# Side-chain replacements in a nanobody directed at a MerR-type protein

The target was a protein from Bacillota containing a MerR-type helix-turn-helix domain. The site comprised one helical face and its neighbouring loops.

Target sequence: MKGVTNIYSIKEAATITELSEHTIRYYTDMGLVPSLIRDKNNRRVFNQTSINWLTGIKNLRETGMSLEAIKHYISLCLLGDSTIKERADIIQSQKEKALVKLTEAQKRVAYLEKKSNTYQELINQKTASNDPLNPATWEEEAVLRNRT

Starting nanobody: EVQLQASGGGLVQAGGSLRLSCAASGRTFSDYIFAWFRQAPGKEREFVTAIFPDGSFTSYTDSVKGRFTISRDNAKNTVYLEMNSLKPEDTAVYYCATRRFDGDNPFLGEKNFDYWGQGTQVTVSS

Modelled complex:
């Protein structure tokens, strides 16, 4: 019988979803959580379904999706199978955006790996001579070498 | 036992406004979702808008966002649809429907609705 399920406070929901209570209040006030229920004291109560909605919103936000776009996506979900193609198109678009960000992050890692390897070589040599990664030493050395 | 009576339809010029009502009887509806669907000639019935218990969540199909507003009056067991900036494409029979919401099933496809009104005709002339 599914009628007796776990009910969570906003504090418990925040722990489960790893969202702040402030963020959860904001999402529910924006009308993003269709299964939200309130108790007799008008406090938000969360069941597993509303936790799942919050987790989905969090994941979509992490891809850079706007809250307005997420609300639209949720509205399509509520209509059921008739909107599967439209929902798939939305997800494909976000996937393509996330892949661009992944490529840029890979470029940054490659840059730092190259720099890190050069520093490791300098450390292993234990030399006090010029440091090719320190722009401050390039001019100083040129100036010092030319004084004579 | 459960009866839904939709009313307020009529003929209106493009750009005009109408207010539909759906009066519900036969039980307490405080934990029910109400929705409006419409069916244009030769087309399948489509979702227009829904309102959840206590008005805490509303949903609109894209073609009516910003023009239509759903509301409810629990004391009168009545749901309203304010339709503004009407277009010839809005011409249809408008049906109200309802179902109980238990917190677990938020789906708004027409086969999730148990009780249906007879419909009211809206005609928007150009």
């Amino acid at each position: 019988m599914k009628g007796v399920t776990n009910i969570y406070s906003i504090k418990e929901a925040a722990t489960i979803t790893e969202l702040s209570e402030h963020t959860i209040r904001y999402y529910t006030d924006m009308g993003l959580v269709p299964s939200l229920i309130r108790d007799k004291n008008n406090r938000r109560v969360f069941n597993q379904t509303s936790i799942n909605w919050l987790t989905g919103i969090k994941n979509l936000r992490e891809t850079g999706m706007s809250l307005e776009a997420i609300k639209h996506y949720i509205s399509l979900c509520l209509l059921g199978d008739s909107t599967i193609k439209e929902r798939a198109d939305i997800i494909q678009s976000q996937k393509e955006k996330a892949l661009v960000k992944l490529t840029e992050a890979q470029k940054r890692v490659a840059y730092l790996e190259k720099k890190s390897n050069t520093y490791q070589e300098l450390i292993n040599q234990k030399t006090a001579s010029n440091d090719p990664l320190n722009p401050a030493t390039w001019e100083e050395e040129a100036v010092l070498r030319n004084r004579t | 036992e459960v009866q839904l009576q939709a009313s307020g339809g009529g003929l209106v010029q493009a750009g005009g406004s109408l207010r539909l009502s759906c009066a519900a009887s036969g039980r307490t509806f405080s934990d029910y979702i109400f929705a409006w669907f419409r069916q244009a000639p030769g087309k399948e019935r489509e979702f227009v808008t829904a309102i959840f218990p206590d008005g805490s969540f509303t949903s609109y199909t894209d073609s009516v966002k910003g023009r239509f507003t759903i509301s409810r009056d629990n004391a009168k067991n009545t749901v309203y649809l304010e339709m503004n900036s009407l277009k010839p494409e809005d011409t249809a029979v408008y049906y109200c429907a309802t179902r109980r919401f238990d917190g677990d099933n938020p789906f708004l496809g027409e086969k999730n609705f148990d009780y249906w009104g007879q419909g009211t005709q809206v005609t928007v002339s150009s």

No experimental data underlie these structures or binding outcomes; all are predictions. Both chains are numbered sequentially, without an antibody numbering scheme.

Initially, the nanobody's CDR3 gathered around the target's Leu78 and reached towards Ser35 and Asn47, with CDR2 alongside. In the framework, Phe47 rested on the target's Leu79 and Asp62 hydrogen-bonded to its His72. Each trial modified the reference, the best design up to that point. Below, replaced residues always belong to the nanobody, and the residues they touch to the target.

## The surface around Leu78

The first trial, F52V/L108V, altered Phe52 in CDR2, which grazed Pro34, and Leu108 in CDR3, which lay against Leu78 and shared a backbone hydrogen bond with it. The variant was predicted to bind less strongly. No reliable pose emerged, and either smaller side chain may have left nonpolar surface uncovered.

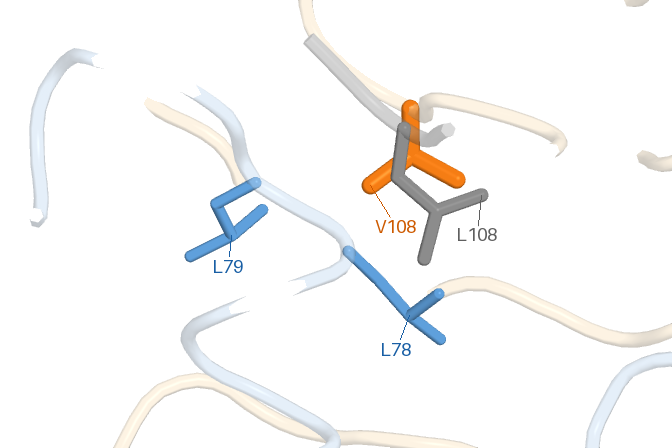
L108V near the target's Leu78 and Leu79, overlaid on the earlier pose, with the old side chain gray, the new orange and target residues blue. Here and below, any dashes link polar atoms that lie close in one sampled model; the discussion ignores those that don't recur across predictions.

S59K/L108I changed the same leucine together with Ser59 in CDR2, which brushed Ser75. The calculations indicated a loss for binding and left the pose uncertain. Lysine may have been unwelcome near the target's Lys71, although the replacements were not separated.

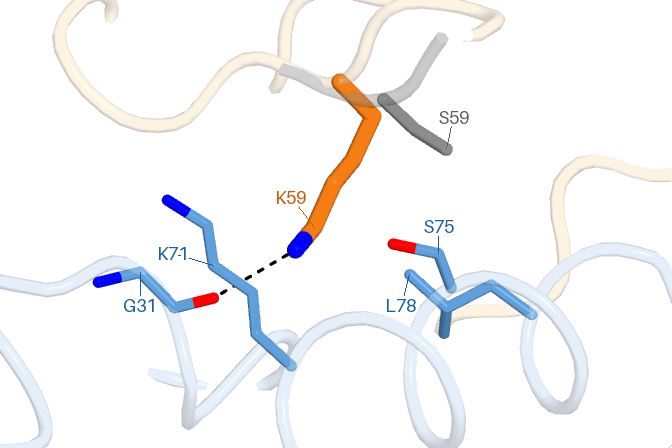
S59K with the target's Lys71, Ser75 and Leu78.

F107Y added a hydroxyl to a CDR3 ring lying on Leu78. Predicted binding moved in neither direction, and the reference was kept. Tyrosine made the same contact, suggesting that the hydroxyl contributed little.

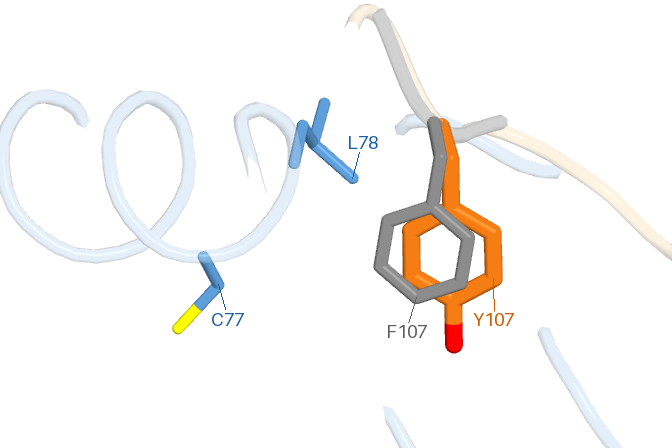
F107Y beside the target's Cys77 and Leu78.

F57L/S59G/L108V combined the Ser59 and Leu108 positions with Phe57, a CDR2 ring contacting Gly31, Pro34 and Leu78. The computed verdict was detrimental, with no dependable pose. Every side chain had shrunk, plausibly thinning the packing around the target's helix.

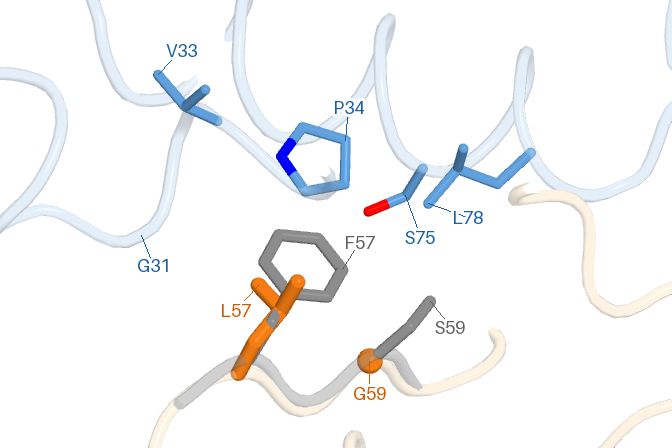
F57L/S59G overlaid on the earlier pose, near the target's Gly31, Pro34, Ser75 and Leu78.

F101L/D102S/P106W altered three CDR3 residues: Phe101 against Ser35, Asp102 without a lasting contact, and Pro106 against Leu78. This amounted to a predicted downgrade. The placement was unresolved; tryptophan may have been too bulky, but the other replacements could equally have contributed.

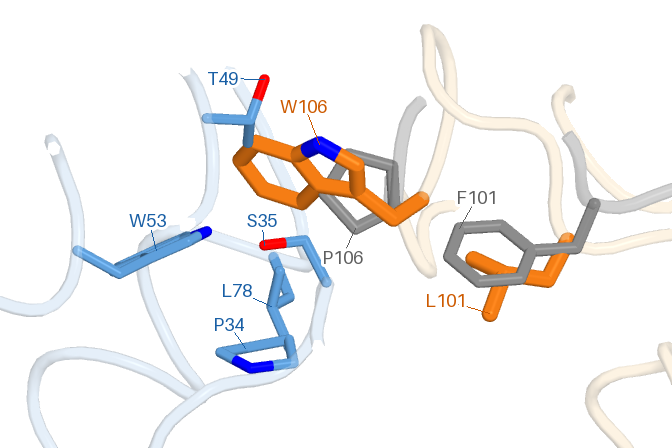
P106W and F101L with the target's Pro34, Ser35, Trp53 and Leu78.

F57R alone exchanged the ring over Gly31, Pro34 and Leu78 for a charged side chain. The nanobody was then expected to grip more loosely than the reference. No convincing pose remained, consistent with the cost of burying charge against a largely nonpolar patch.

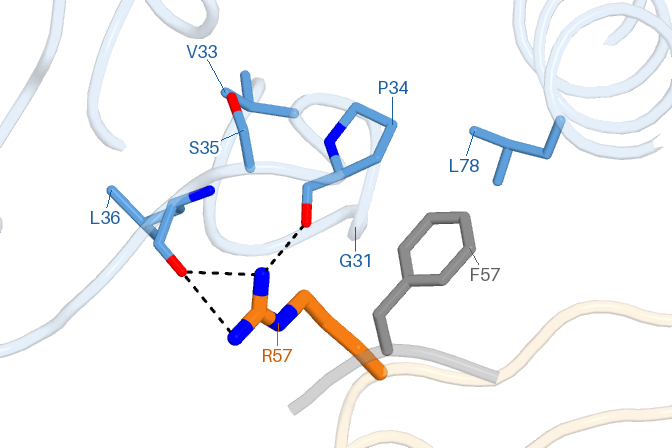
F57R near the target's Gly31, Pro34 and Leu78.

## The Ser35–Asn47 patch and the helical face

G103S/L108I replaced Gly103 in CDR3, which skimmed Ser35, Ile37 and Asn47, and Leu108 on Leu78. The variant was predicted to bind more strongly and became the reference. Ser103 packed against Ser35 and Ile37 and hydrogen-bonded to Asn47, while Ile108 kept the leucine's interactions and also reached Leu79. The nanobody's Asp62 no longer lay near the target's like-charged Glu86. Any of these changes could have helped, and L108I now seemed the less likely culprit in S59K/L108I.

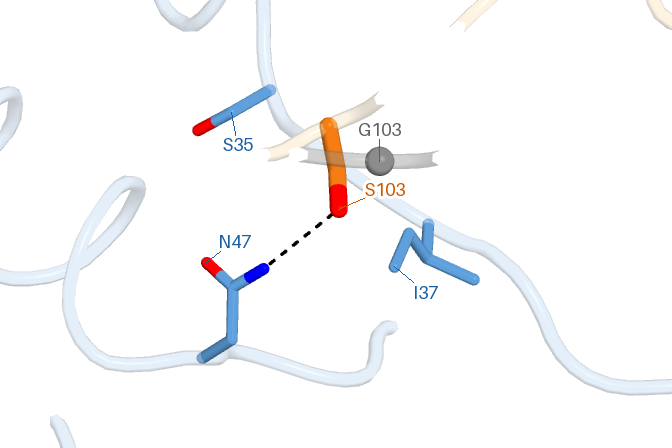
G103S among the target's Ser35, Ile37 and Asn47.

F57Y/S103H changed Phe57, now touching Gly31, Leu32, Pro34, Ile74 and Leu78, and the serine bonded to Asn47. The modelled result was a large loss for binding. Without a trustworthy pose, a buried tyrosine hydroxyl and a crowded histidine both remained possible explanations.

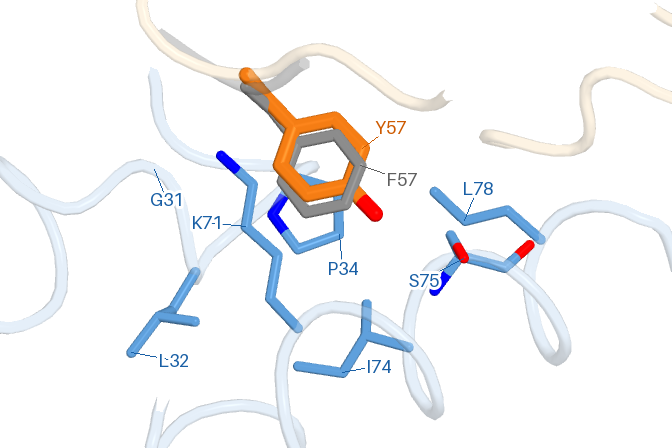
F57Y with the target's Gly31, Leu32, Pro34, Ile74 and Leu78.

I108L/G109L reverted Ile108, which covered Leu78 and Leu79, and enlarged Gly109 in CDR3, which lightly touched both. The predicted direction was downward. Leu108 kept the backbone bond and packing with Leu78 but lost Leu79, which Leu109 contacted instead. That exchange, or the loss of glycine's flexibility, apparently carried a cost.

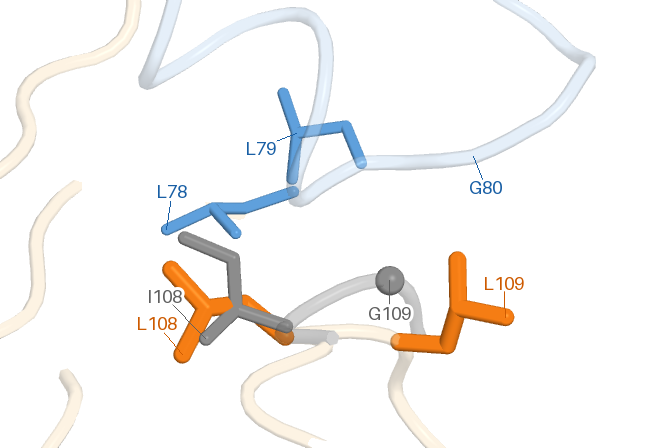
I108L/G109L beside the target's Leu78, Leu79 and Gly80.

S59W/P106Y/F107M replaced Ser59, now hydrogen-bonded to Ser75, Pro106 on Leu78, and Phe107 on Leu78 and Gly80. The combination was computed to be beneficial, and all three were carried forward. Trp59 lay along Lys71, Ile74, Ser75 and Leu78. Tyr106 covered Pro34, Ser35, Thr49, Trp53 and Leu78, hydrogen-bonding to Trp53, while Met107 retained Leu78. The pose shifted, bringing the nanobody's Phe101 onto Ile37 and drawing its Phe57 off Leu32, Pro34 and Ile74. Broader aromatic coverage was a likely reason, though no replacement was isolated.

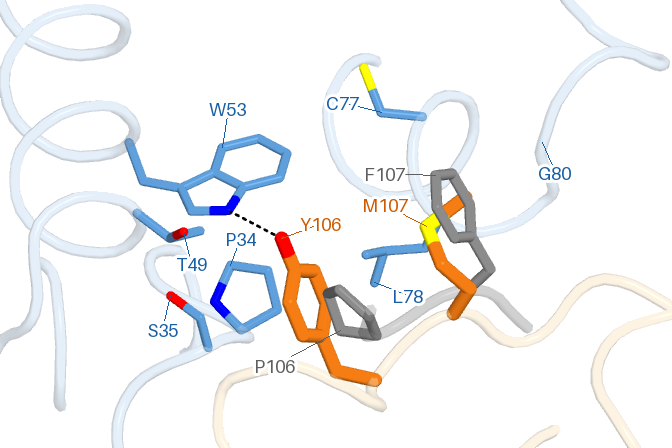
P106Y and F107M with the target's Pro34, Ser35, Thr49, Trp53 and Leu78.

## CDR3 and its flanking contacts

F101Y/Y106M/G109A altered Phe101 on Ile37, Tyr106 in its niche between Pro34 and Trp53, and Gly109 beside Leu78 and Leu79. It represented a severe predicted downgrade, without a settled pose. Methionine could supply neither tyrosine's ring nor its hydroxyl, though this was only one possible cause.

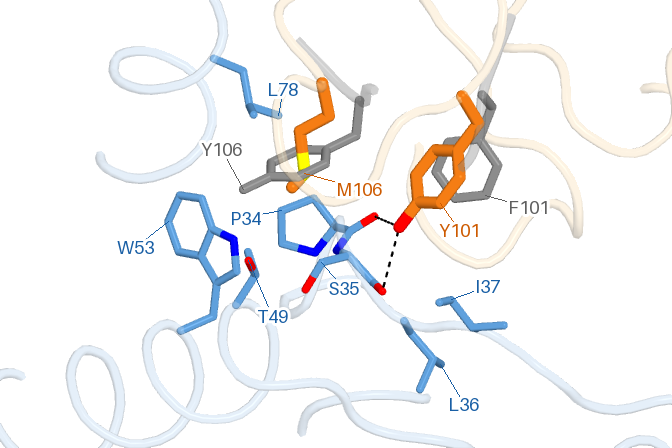
Y106M and F101Y near the target's Pro34, Ile37, Trp53 and Leu78.

D104L/G109S changed the same glycine and Asp104, by now only marginally in contact with Asn47. The expected grip was far looser than that of the reference. No clear placement was found, and such light contacts did not explain the size of the effect.

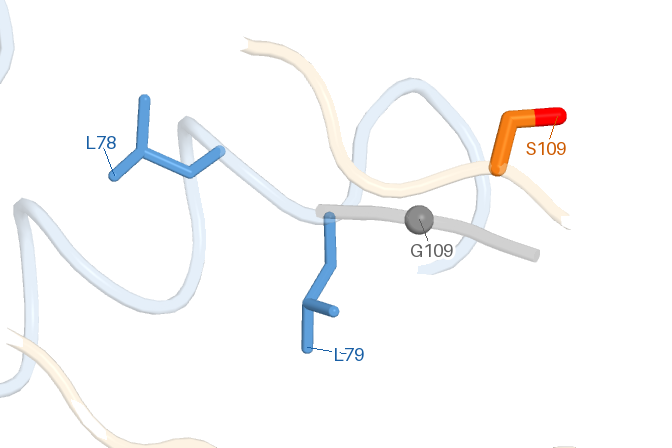
G109S next to the target's Leu78 and Leu79.

S103T/G109K added a methyl group to the serine bonded to Asn47 and a long cationic side chain beside Leu78 and Leu79. The variant was predicted to bind much less strongly and lacked a credible pose. Threonine could in principle keep the hydrogen bond, so crowding at either position seemed plausible.

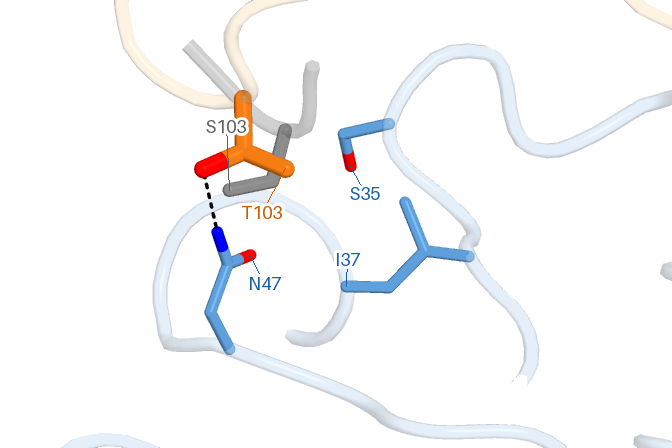
S103T with the target's Ser35, Ile37 and Asn47.

F101L/S103N/M107Y replaced the residues touching Ile37, Asn47 and Leu78, respectively. Modelling pointed to a heavy loss for binding, with the pose undetermined. Tyr107 had been tolerated earlier, which cast suspicion on the other replacements, although the pose had since shifted.

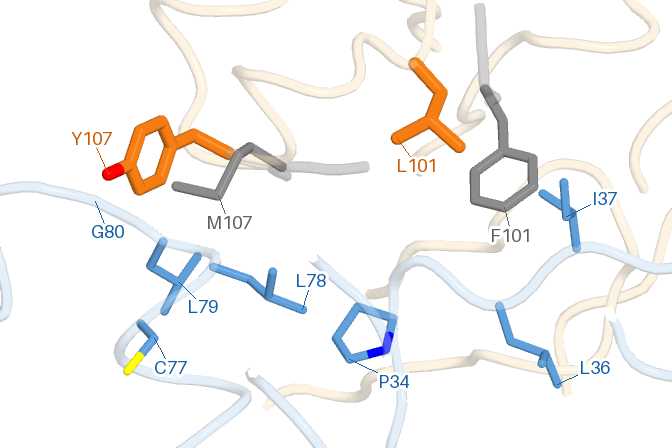
M107Y and F101L near the target's Pro34, Ile37, Leu78 and Leu79.

F52W/S103L/D104F enlarged Phe52, now resting on Pro34, and made both residues near Asn47 hydrophobic. Predicted binding fell steeply, and no firm pose was obtained. Leucine could not preserve the serine's hydrogen bond, and the added bulk may have fitted poorly.

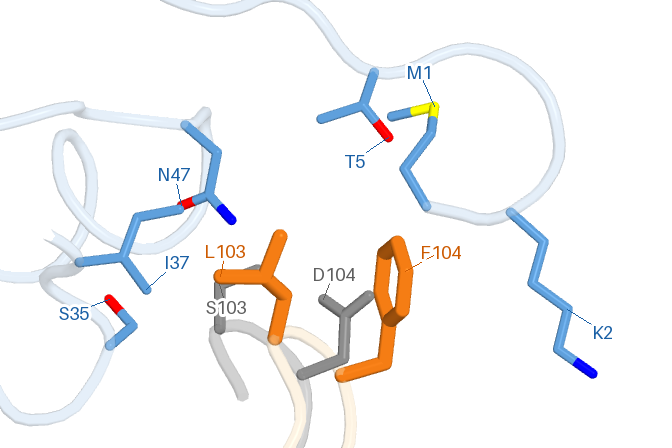
S103L and D104F with the target's Lys2, Ser35, Ile37 and Asn47.

G109S alone altered the glycine bordering Leu78 and Leu79. The computed verdict was strongly detrimental, again without a reliable pose. This replacement could therefore account for the D104L/G109S result by itself. The loop probably needed glycine's backbone freedom, consistent with the poorer predictions for variants carrying leucine, alanine or lysine there.

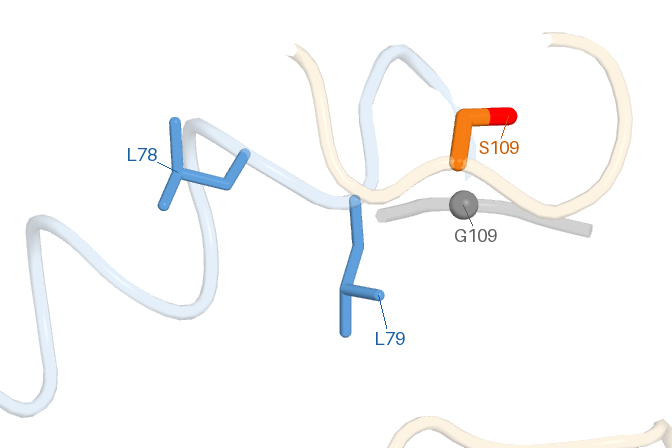
G109S alone, beside the target's Leu78 and Leu79.

## Positions facing Gly31 and Leu79

F57E/I108Y changed Phe57, now packed only against Gly31, and Ile108, which contacted Leu79 and both packed and backbone-bonded with Leu78. The pair constituted a major predicted downgrade. The pose was indeterminate; partly buried charge or an oversized ring could have been responsible.

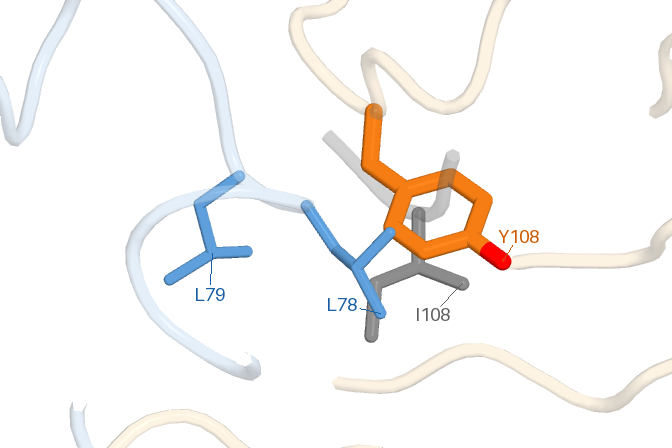
I108Y near the target's Leu78 and Leu79.

F57I alone replaced the ring on Gly31 with a branched aliphatic side chain. The nanobody was then expected to grip more tightly, and the replacement was retained. Ile57 still contacted Gly31, and the nanobody's neighbouring Thr58 gained a backbone hydrogen bond to the target's Lys71. With Trp59 covering the helix, a smaller hydrophobe perhaps let CDR2 settle closer. The earlier F57L variant had lacked that tryptophan and carried other replacements.

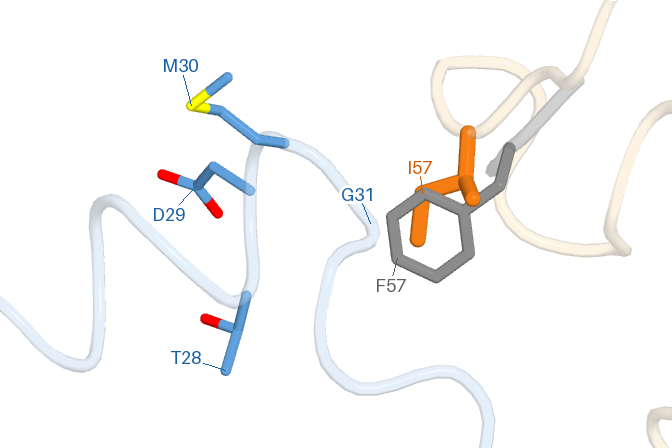
F57I with the target's Thr28, Asp29, Met30 and Gly31.

## The interface as a whole

The best design carried F57I/S59W/G103S/P106Y/F107M/L108I. It was predicted to bind far better than the starting nanobody, with moderate confidence in the modelled interface.

Final nanobody: EVQLQASGGGLVQAGGSLRLSCAASGRTFSDYIFAWFRQAPGKEREFVTAIFPDGSITWYTDSVKGRFTISRDNAKNTVYLEMNSLKPEDTAVYYCATRRFDSDNYMIGEKNFDYWGQGTQVTVSS

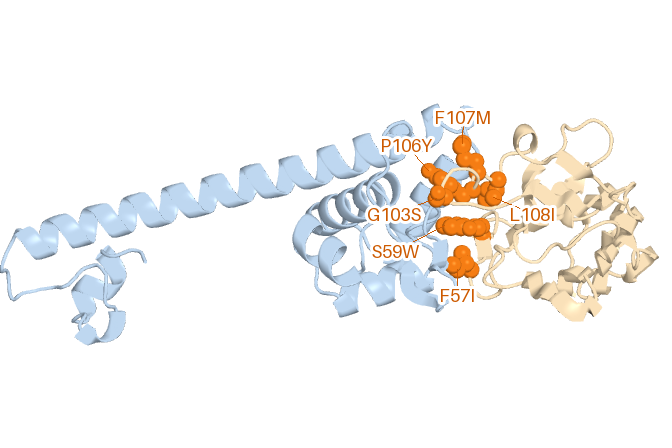
The final complex, with the target pale blue, the nanobody pale orange and side chains differing from the start as orange spheres.

The predictions favored enclosing the target's Leu78 with aromatic side chains at nanobody positions 59 and 106, methionine at 107 and isoleucine at 108. Trp59 extended along the helix towards the target's Lys71, and Tyr106 spanned its Pro34–Trp53 surface. In the final model, the nanobody's Ile108 and Gly109 both formed backbone hydrogen bonds with Leu78, and its Phe47 and Asp62 kept their framework contacts.

At the margins, the models preferred a compact hydrophobe at position 57 against the target's Gly31, and serine at 103 against its Ile37, although that serine's bond to Asn47 was absent from the final model. They argued most directly against replacing the nanobody's Gly109 or placing charge at 57. Enlarging Ser103, removing the ring from Phe101, or putting valine or tyrosine at 108 also appeared unfavorable, but only in combination with other replacements.